# Mutations at the interface of a minibinder and a Nitrospina DUF488 protein

A phenylalanine in a loop, next to a glycine, is the most distinctive residue of this site on a DUF488 family protein from Nitrospina. Together with hydrophobic residues of the neighboring helices, it forms a nonpolar patch bordered by charged side chains. The binder is a 79-residue minibinder.

Target sequence: MPSKNSKPIRLYTIGFTKKSAEVFFARLKKAGVKKIIDVRLNNESQIAGFAKKQDLPFFLKKIGGIDYEHRPDLAPTQALIDEYRKEKKGVENFKKKYLKLVKQRKVEKALDPKDLDGACFLCSEDKAPDCHRHFLTQYLSQSCPTPIEVEDL

Starting binder sequence: NLEELEEFILRVVKSILRYYVENDEEIDFEKMFNRVMFFAELFMEKEGIEIDFEELRRKVYKEVREFVEDEYEYLKRRR

All structures and effects on binding described here are computed, so they are presumably reasonable estimates but are not measurements.

The loop phenylalanine is target F50, and the patch extends to target F25, F58, F59 and I63. The binder's first helix lies along target F50, D55, F58 and F59, while its second faces target A21, E22, F25, K29 and K62 to G64. Every mutation is in the binder. Each design is compared with its parent, the best design up to that point.

## F38V

Binder F38, in the second helix, rests against target E22. With valine in its place, the design is predicted to bind much more weakly. V38 still reaches target E22, but binder R35 loses contact with target A21. The short, branched side chain probably covers less surface than the ring, and it is also less suited to a helix.

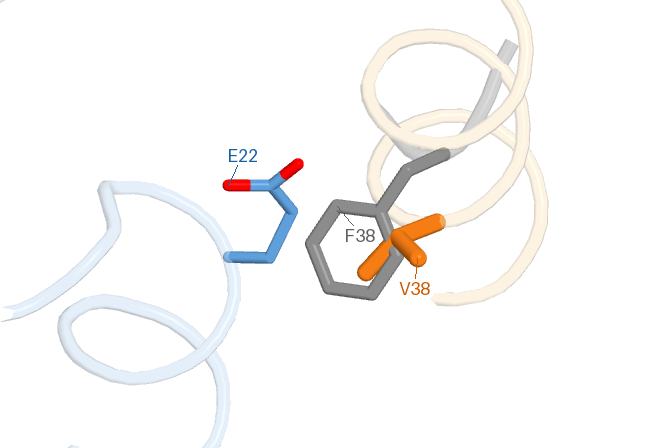
F38V is shown with target E22, with the old side chain in gray, the new one in orange and target residues in blue. Only one of the repeated predictions is pictured each time, with dashes for its possible hydrogen bonds; some don't hold up in repeat predictions, and the text doesn't count them.

## R35K and K46R

In the second helix, binder R35 touches target A21 and forms a salt bridge with target E22, while binder K46 lies against target K62, I63 and G64. Exchanging the two basic residues leaves predicted affinity essentially unchanged. K35 keeps the salt bridge, and R46 shifts to target I63, G64 and G65. Both mutations preserve a long, positive side chain, which may explain the tolerance. The starting design remains the parent.

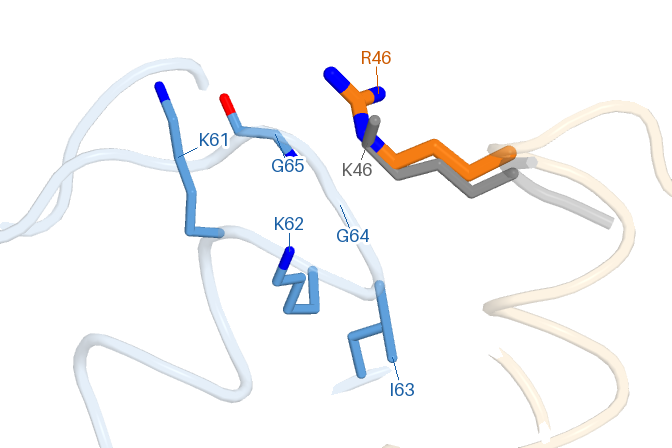
K46R is shown with target K61 to G65.

## R18M and R35E

Binder R18, in the first helix, pairs with target D55, much as binder R35 pairs with target E22. The double mutant scores below the parent. Both salt bridges disappear: M18 only grazes target Q46, and E35 makes marginal contact with target S20 and A21. Placing an acid near target E22 may be unfavorable, although the two mutations cannot be separated here.

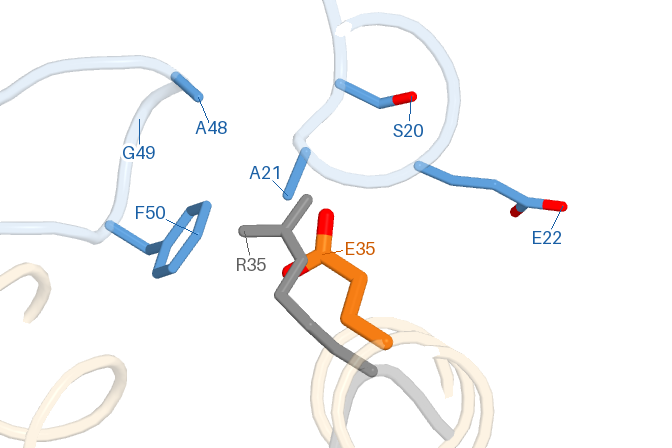
R35E is shown with target S20, A21, E22, G49 and F50.

## R11T and F39V

Binder R11 forms a salt bridge with target D55 and lies on target F58 and F59. Binder F39 sits among target A21, F25, F50 and I63. Shortening both is predicted to destabilize the complex severely. No reliable binding arrangement emerges, so new contacts cannot be assigned. A gap in the hydrophobic center is a plausible cause, but the loss of the arginine may also contribute.

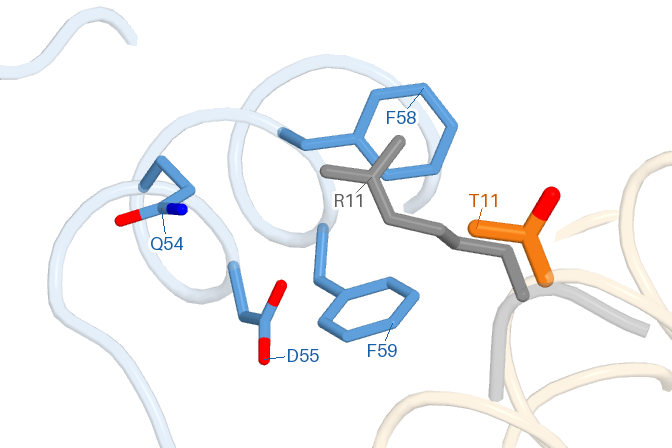
R11T is shown with target Q54, D55, F58 and F59.

## S15I and R35T

Binder S15, in the first helix, touches target F59 and hydrogen-bonds to target D55 and the backbone of target F50. Binder R35 contacts target A21 and E22. Predicted affinity is higher with the two mutations, and this design becomes the parent.

I15 gives up the hydrogen bonds and packs against target D55, F58 and F59. T35 hydrogen-bonds to target E22 and reaches target F50. Elsewhere, binder F39 gains target F59 and binder R18 approaches the like-charged target K52, while binder F8 and R11 leave target F59 and R11 loses its salt bridge. Fuller nonpolar coverage of the target's aromatic rings probably outweighs the lost polar interactions, though neither mutation can be credited alone.

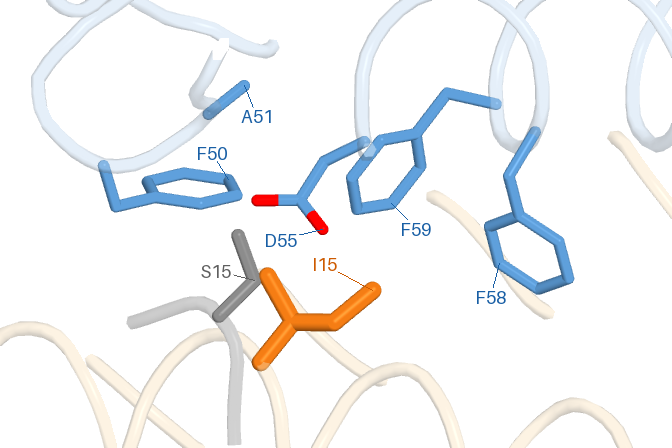
S15I is shown with target F50, D55, F58 and F59.

## F39Q

In the new parent, binder F39 contacts target F25, F50, F59 and I63. The glutamine variant is expected to be a far weaker binder, and its placement on the target is too uncertain to interpret. A flexible, polar amide is presumably a poor substitute for a ring in such hydrophobic surroundings.

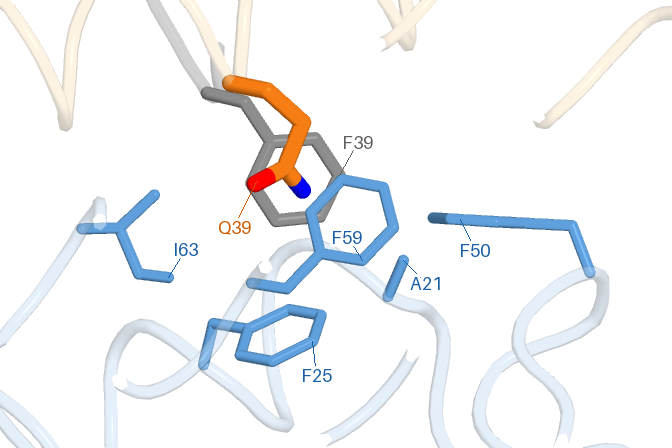
F39Q is shown with target F25, F50, F59 and I63.

## I15N and F38K

Binder I15 lies against target D55, F58 and F59, and binder F38 against target E22. This design scores far below the parent. N15 hydrogen-bonds to target D55 and touches target F50 and F59, but no longer F58. K38 forms a salt bridge with target E22, and binder R11 recovers its bridge to target D55. These polar gains apparently fail to compensate for removing two hydrophobic side chains, whose separate contributions are unresolved.

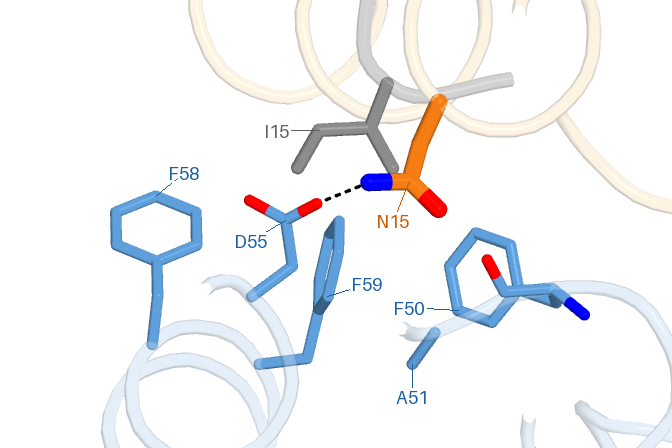
I15N is shown with target F50, D55, F58 and F59.

## F43L and E45K

In the second helix, binder F43 leans on target K62, and binder E45 now only brushes target K29. The pair of mutations is predicted to destabilize the complex strongly. L43 retains contact with target K62, K45 has no stable partner, and binder L42 loses a backbone hydrogen bond to target K29. Leucine may cover the lysine's aliphatic stem less well than a ring does, but the contacts do not account for so large an effect.

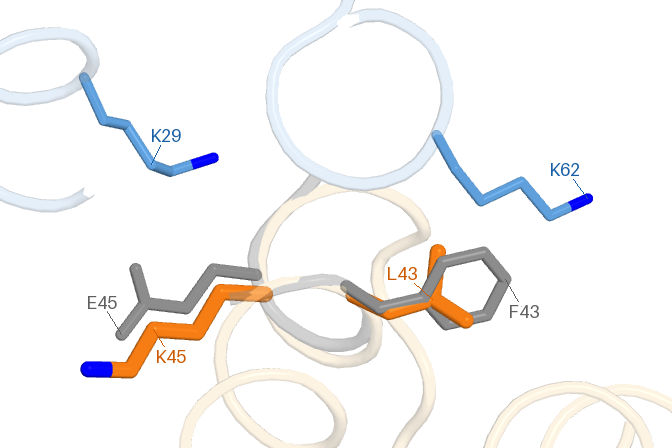
F43L and E45K are shown with target K29 and K62.

## F39Y and K46F

Binder F39 is surrounded by target F25, F50, F59 and I63, and binder K46 meets target K62, I63 and G64. Predicted affinity is lower for the double mutant. Y39 keeps the same neighbors, F46 lies over target I63, G64 and G65, and binder T35 loses its hydrogen bond to target E22. Burying a hydroxyl at position 39 may be costly, but this design does not isolate that effect.

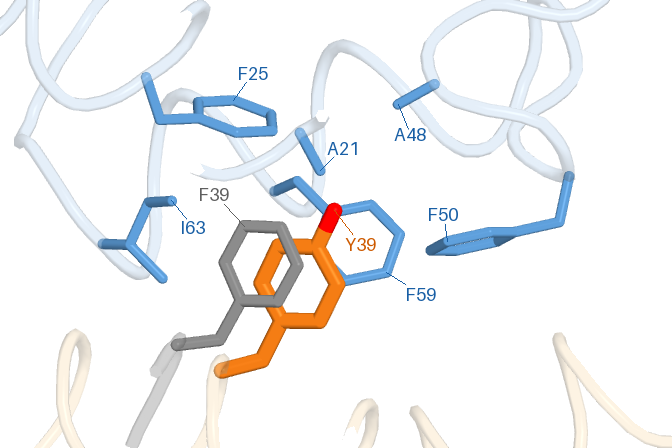
F39Y is shown with target F25, F50, F59 and I63.

## R18K

Binder R18 forms a salt bridge with target D55 while also touching the positively charged target K52. The lysine variant scores about level with the parent, which is retained. K18 makes no persistent contact with the target. The arginine's attraction to one neighbor may be largely offset by repulsion from the other.

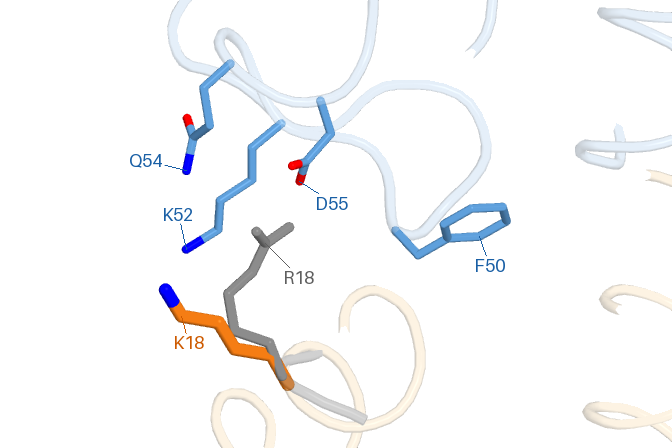
R18K is shown with target K52 and D55.

## K46Y

Binder K46 reaches target K62 and I63 at the end of a helix, and G64 in the loop beyond. With tyrosine here, the design is predicted to bind more tightly, and it becomes the parent. Y46 covers target I63, G64 and G65, while binder F39 loses contact with target I63. Glycines leave the backbone exposed, which could suit a flat ring. Arginine reaches the same residues in the R35K and K46R design without a net gain, so the nature of the side chain seems to matter more than its reach.

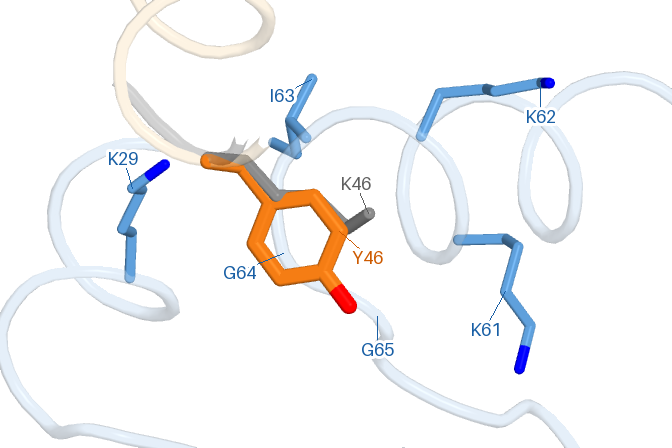
K46Y is shown with target K62, I63, G64 and G65.

## E45K and Y46F

Binder E45 lies at the fringe of target K29, and binder Y46 covers target I63, G64 and G65. The resulting design is expected to be a weaker binder than its parent. F46 touches the same residues as the tyrosine, K45 finds no lasting contact, and the backbone hydrogen bond between binder L42 and target K29 is lost. Either the charge reversal or the missing hydroxyl could be responsible.

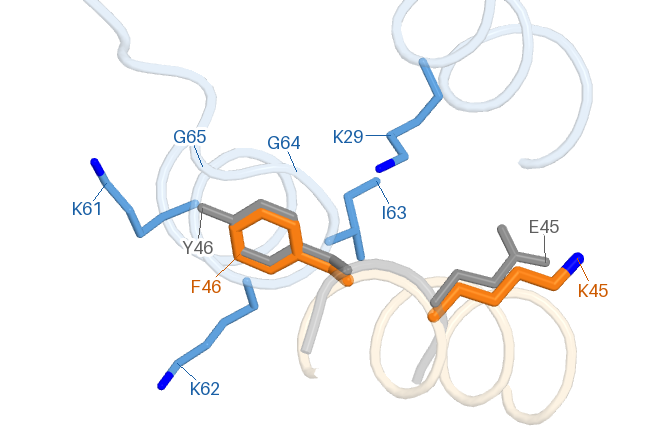
E45K and Y46F are shown with target K29, I63, G64 and G65.

## E45K

Here binder E45, with its marginal contact to target K29, is replaced alone. Predicted affinity is about the same, and the parent is kept. K45 again has no steady partner and binder L42 again loses its hydrogen bond, while binder F38 gains contact with target F25.

This tolerance points to Y46F as the likely liability in the preceding design, although the contacts do not show what the hydroxyl provides. It also casts suspicion on F43L in the earlier pairing with E45K, albeit on a different parent.

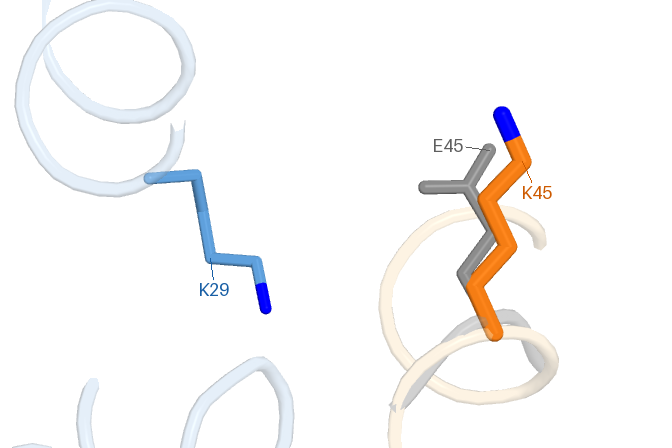
E45K is shown with target K29.

## F39Y

Binder F39 now contacts target A21, F25, F50 and F59. On its own, the tyrosine mutation is predicted to destabilize the complex substantially. Y39 keeps target F25 and F59 and gains I63, but loses A21 and F50. The hydrogen bonds from binder T35 to target E22 and from binder L42 to target K29 also disappear. Together with the valine and glutamine designs, this suggests a pocket that needs a large ring and accommodates polar groups poorly.

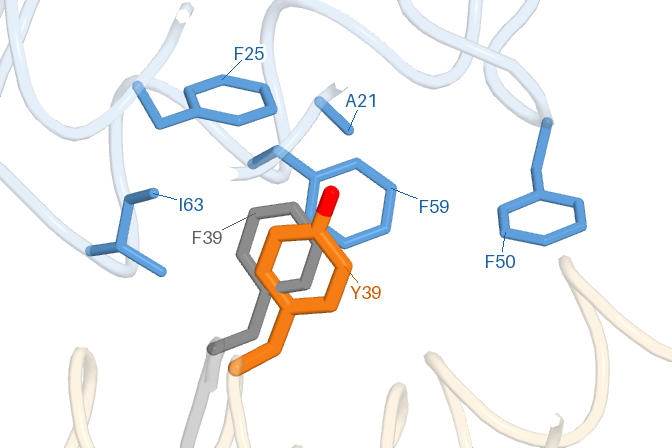
F39Y is shown with target A21, F25, F50, F59 and I63.

## F38Y

Binder F38 still rests on target E22. Adding a hydroxyl yields a design that is predicted to bind more weakly. Y38 keeps this contact and adds a hydrogen bond to the backbone of target E22, but binder T35 loses its own bond to that residue. The new bond may not repay the cost of desolvating the hydroxyl and disturbing a neighbor. The smaller penalty than with valine, on an earlier parent, is consistent with a preference for a ring.

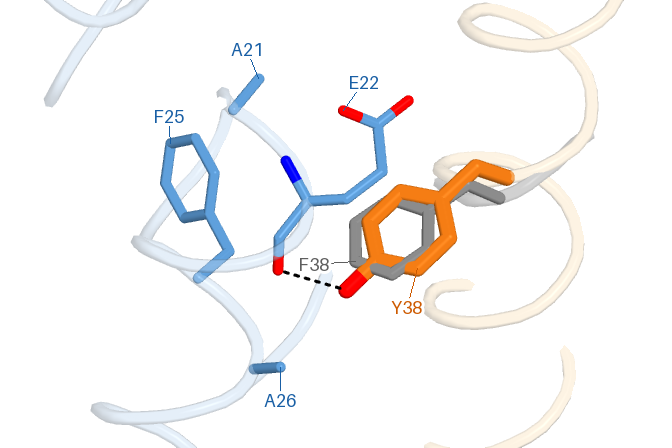
F38Y is shown with target A21, E22, F25 and A26.

## E22D

Binder E22, in the first helix, forms a salt bridge with target K52. Shortening it to aspartate has no appreciable effect on predicted affinity, and the mutation is not carried forward. D22 preserves the bridge, while binder R18 loses its contacts with target K52 and D55. Either acid appears able to reach the flexible lysine.

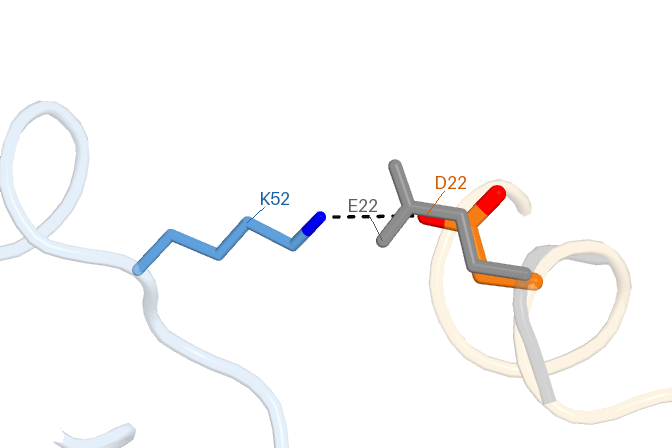
Binder mutation E22D is shown with target K52.

## Y19Q and F43L

Binder Y19, in the first helix, lies along target loop residues Q46, G49 and F50, and binder F43 contacts target K62. Replacing both rings gives a design that scores below the parent. Q19 hydrogen-bonds to target Q46 and keeps F50 but loses G49, while L43 makes only glancing contact with target K62 and I63. Reduced packing is a likely cause. Because F43L is already suspect, the effect of Y19Q remains uncertain.

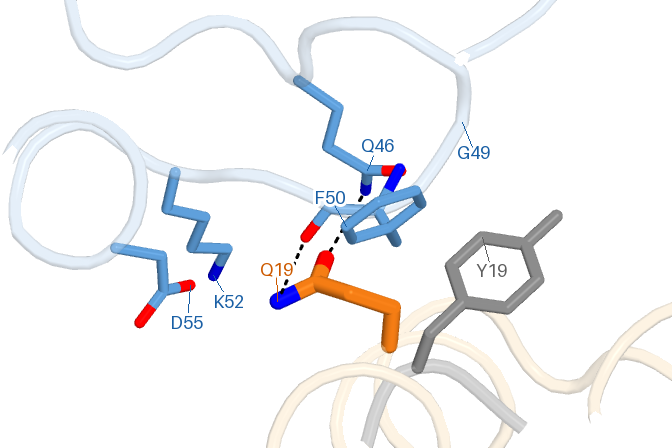
Y19Q is shown with target Q46, G49 and F50.

## R18Q

Binder R18 sits between target D55, its salt-bridge partner, and target K52. The glutamine variant is expected to bind about as well as the parent, which stays in place. Q18 has no consistent target contact, and binder L42 loses its backbone hydrogen bond to target K29. As with lysine, the result suggests that this salt bridge contributes little overall.

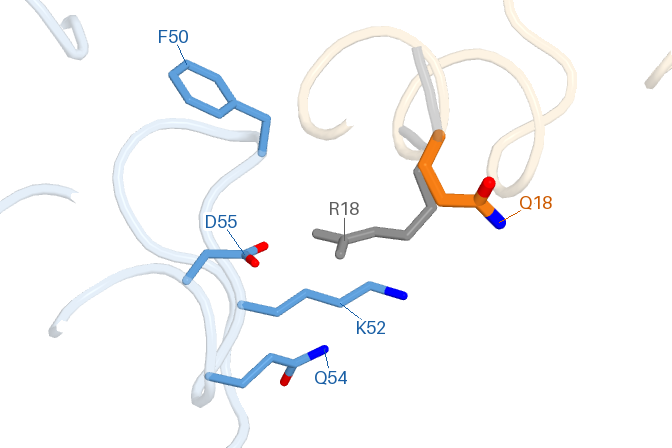
R18Q is shown with target K52 and D55.

## The final design

The best design carries S15I, R35T and K46Y. It is predicted to bind much more tightly than the starting design, and its interface is modelled with confidence.

Final binder sequence: NLEELEEFILRVVKIILRYYVENDEEIDFEKMFNTVMFFAELFMEYEGIEIDFEELRRKVYKEVREFVEDEYEYLKRRR

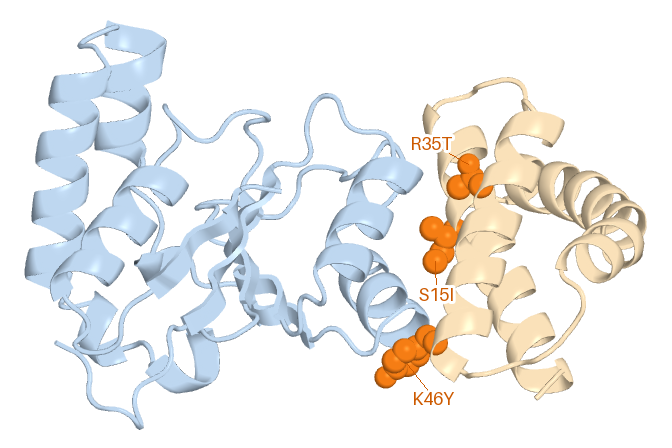
The final complex is shown with the target in pale blue, the binder in pale orange and the side chains that differ from the start as orange spheres.

## What the predictions favor

The predictions favor hydrophobic coverage of target F25, F50, F58 and F59. Binder position 39 is central and does best with phenylalanine, as does position 38 against target E22. Isoleucine at binder position 15 and threonine at 35 are favored as a pair, both touching target F50 in the final model. At binder position 46, tyrosine is preferred over target I63, G64 and G65. Binder F43 is probably worth keeping, whereas the evidence for Y19 is weaker.

Peripheral charges appear to matter less: binder position 18 accepts lysine or glutamine, 22 accepts aspartate and 45 accepts lysine. The predictions argue against shrinking the rings at binder positions 38 and 39, adding hydroxyls to them, or trading hydrophobic packing for an extra hydrogen bond or salt bridge.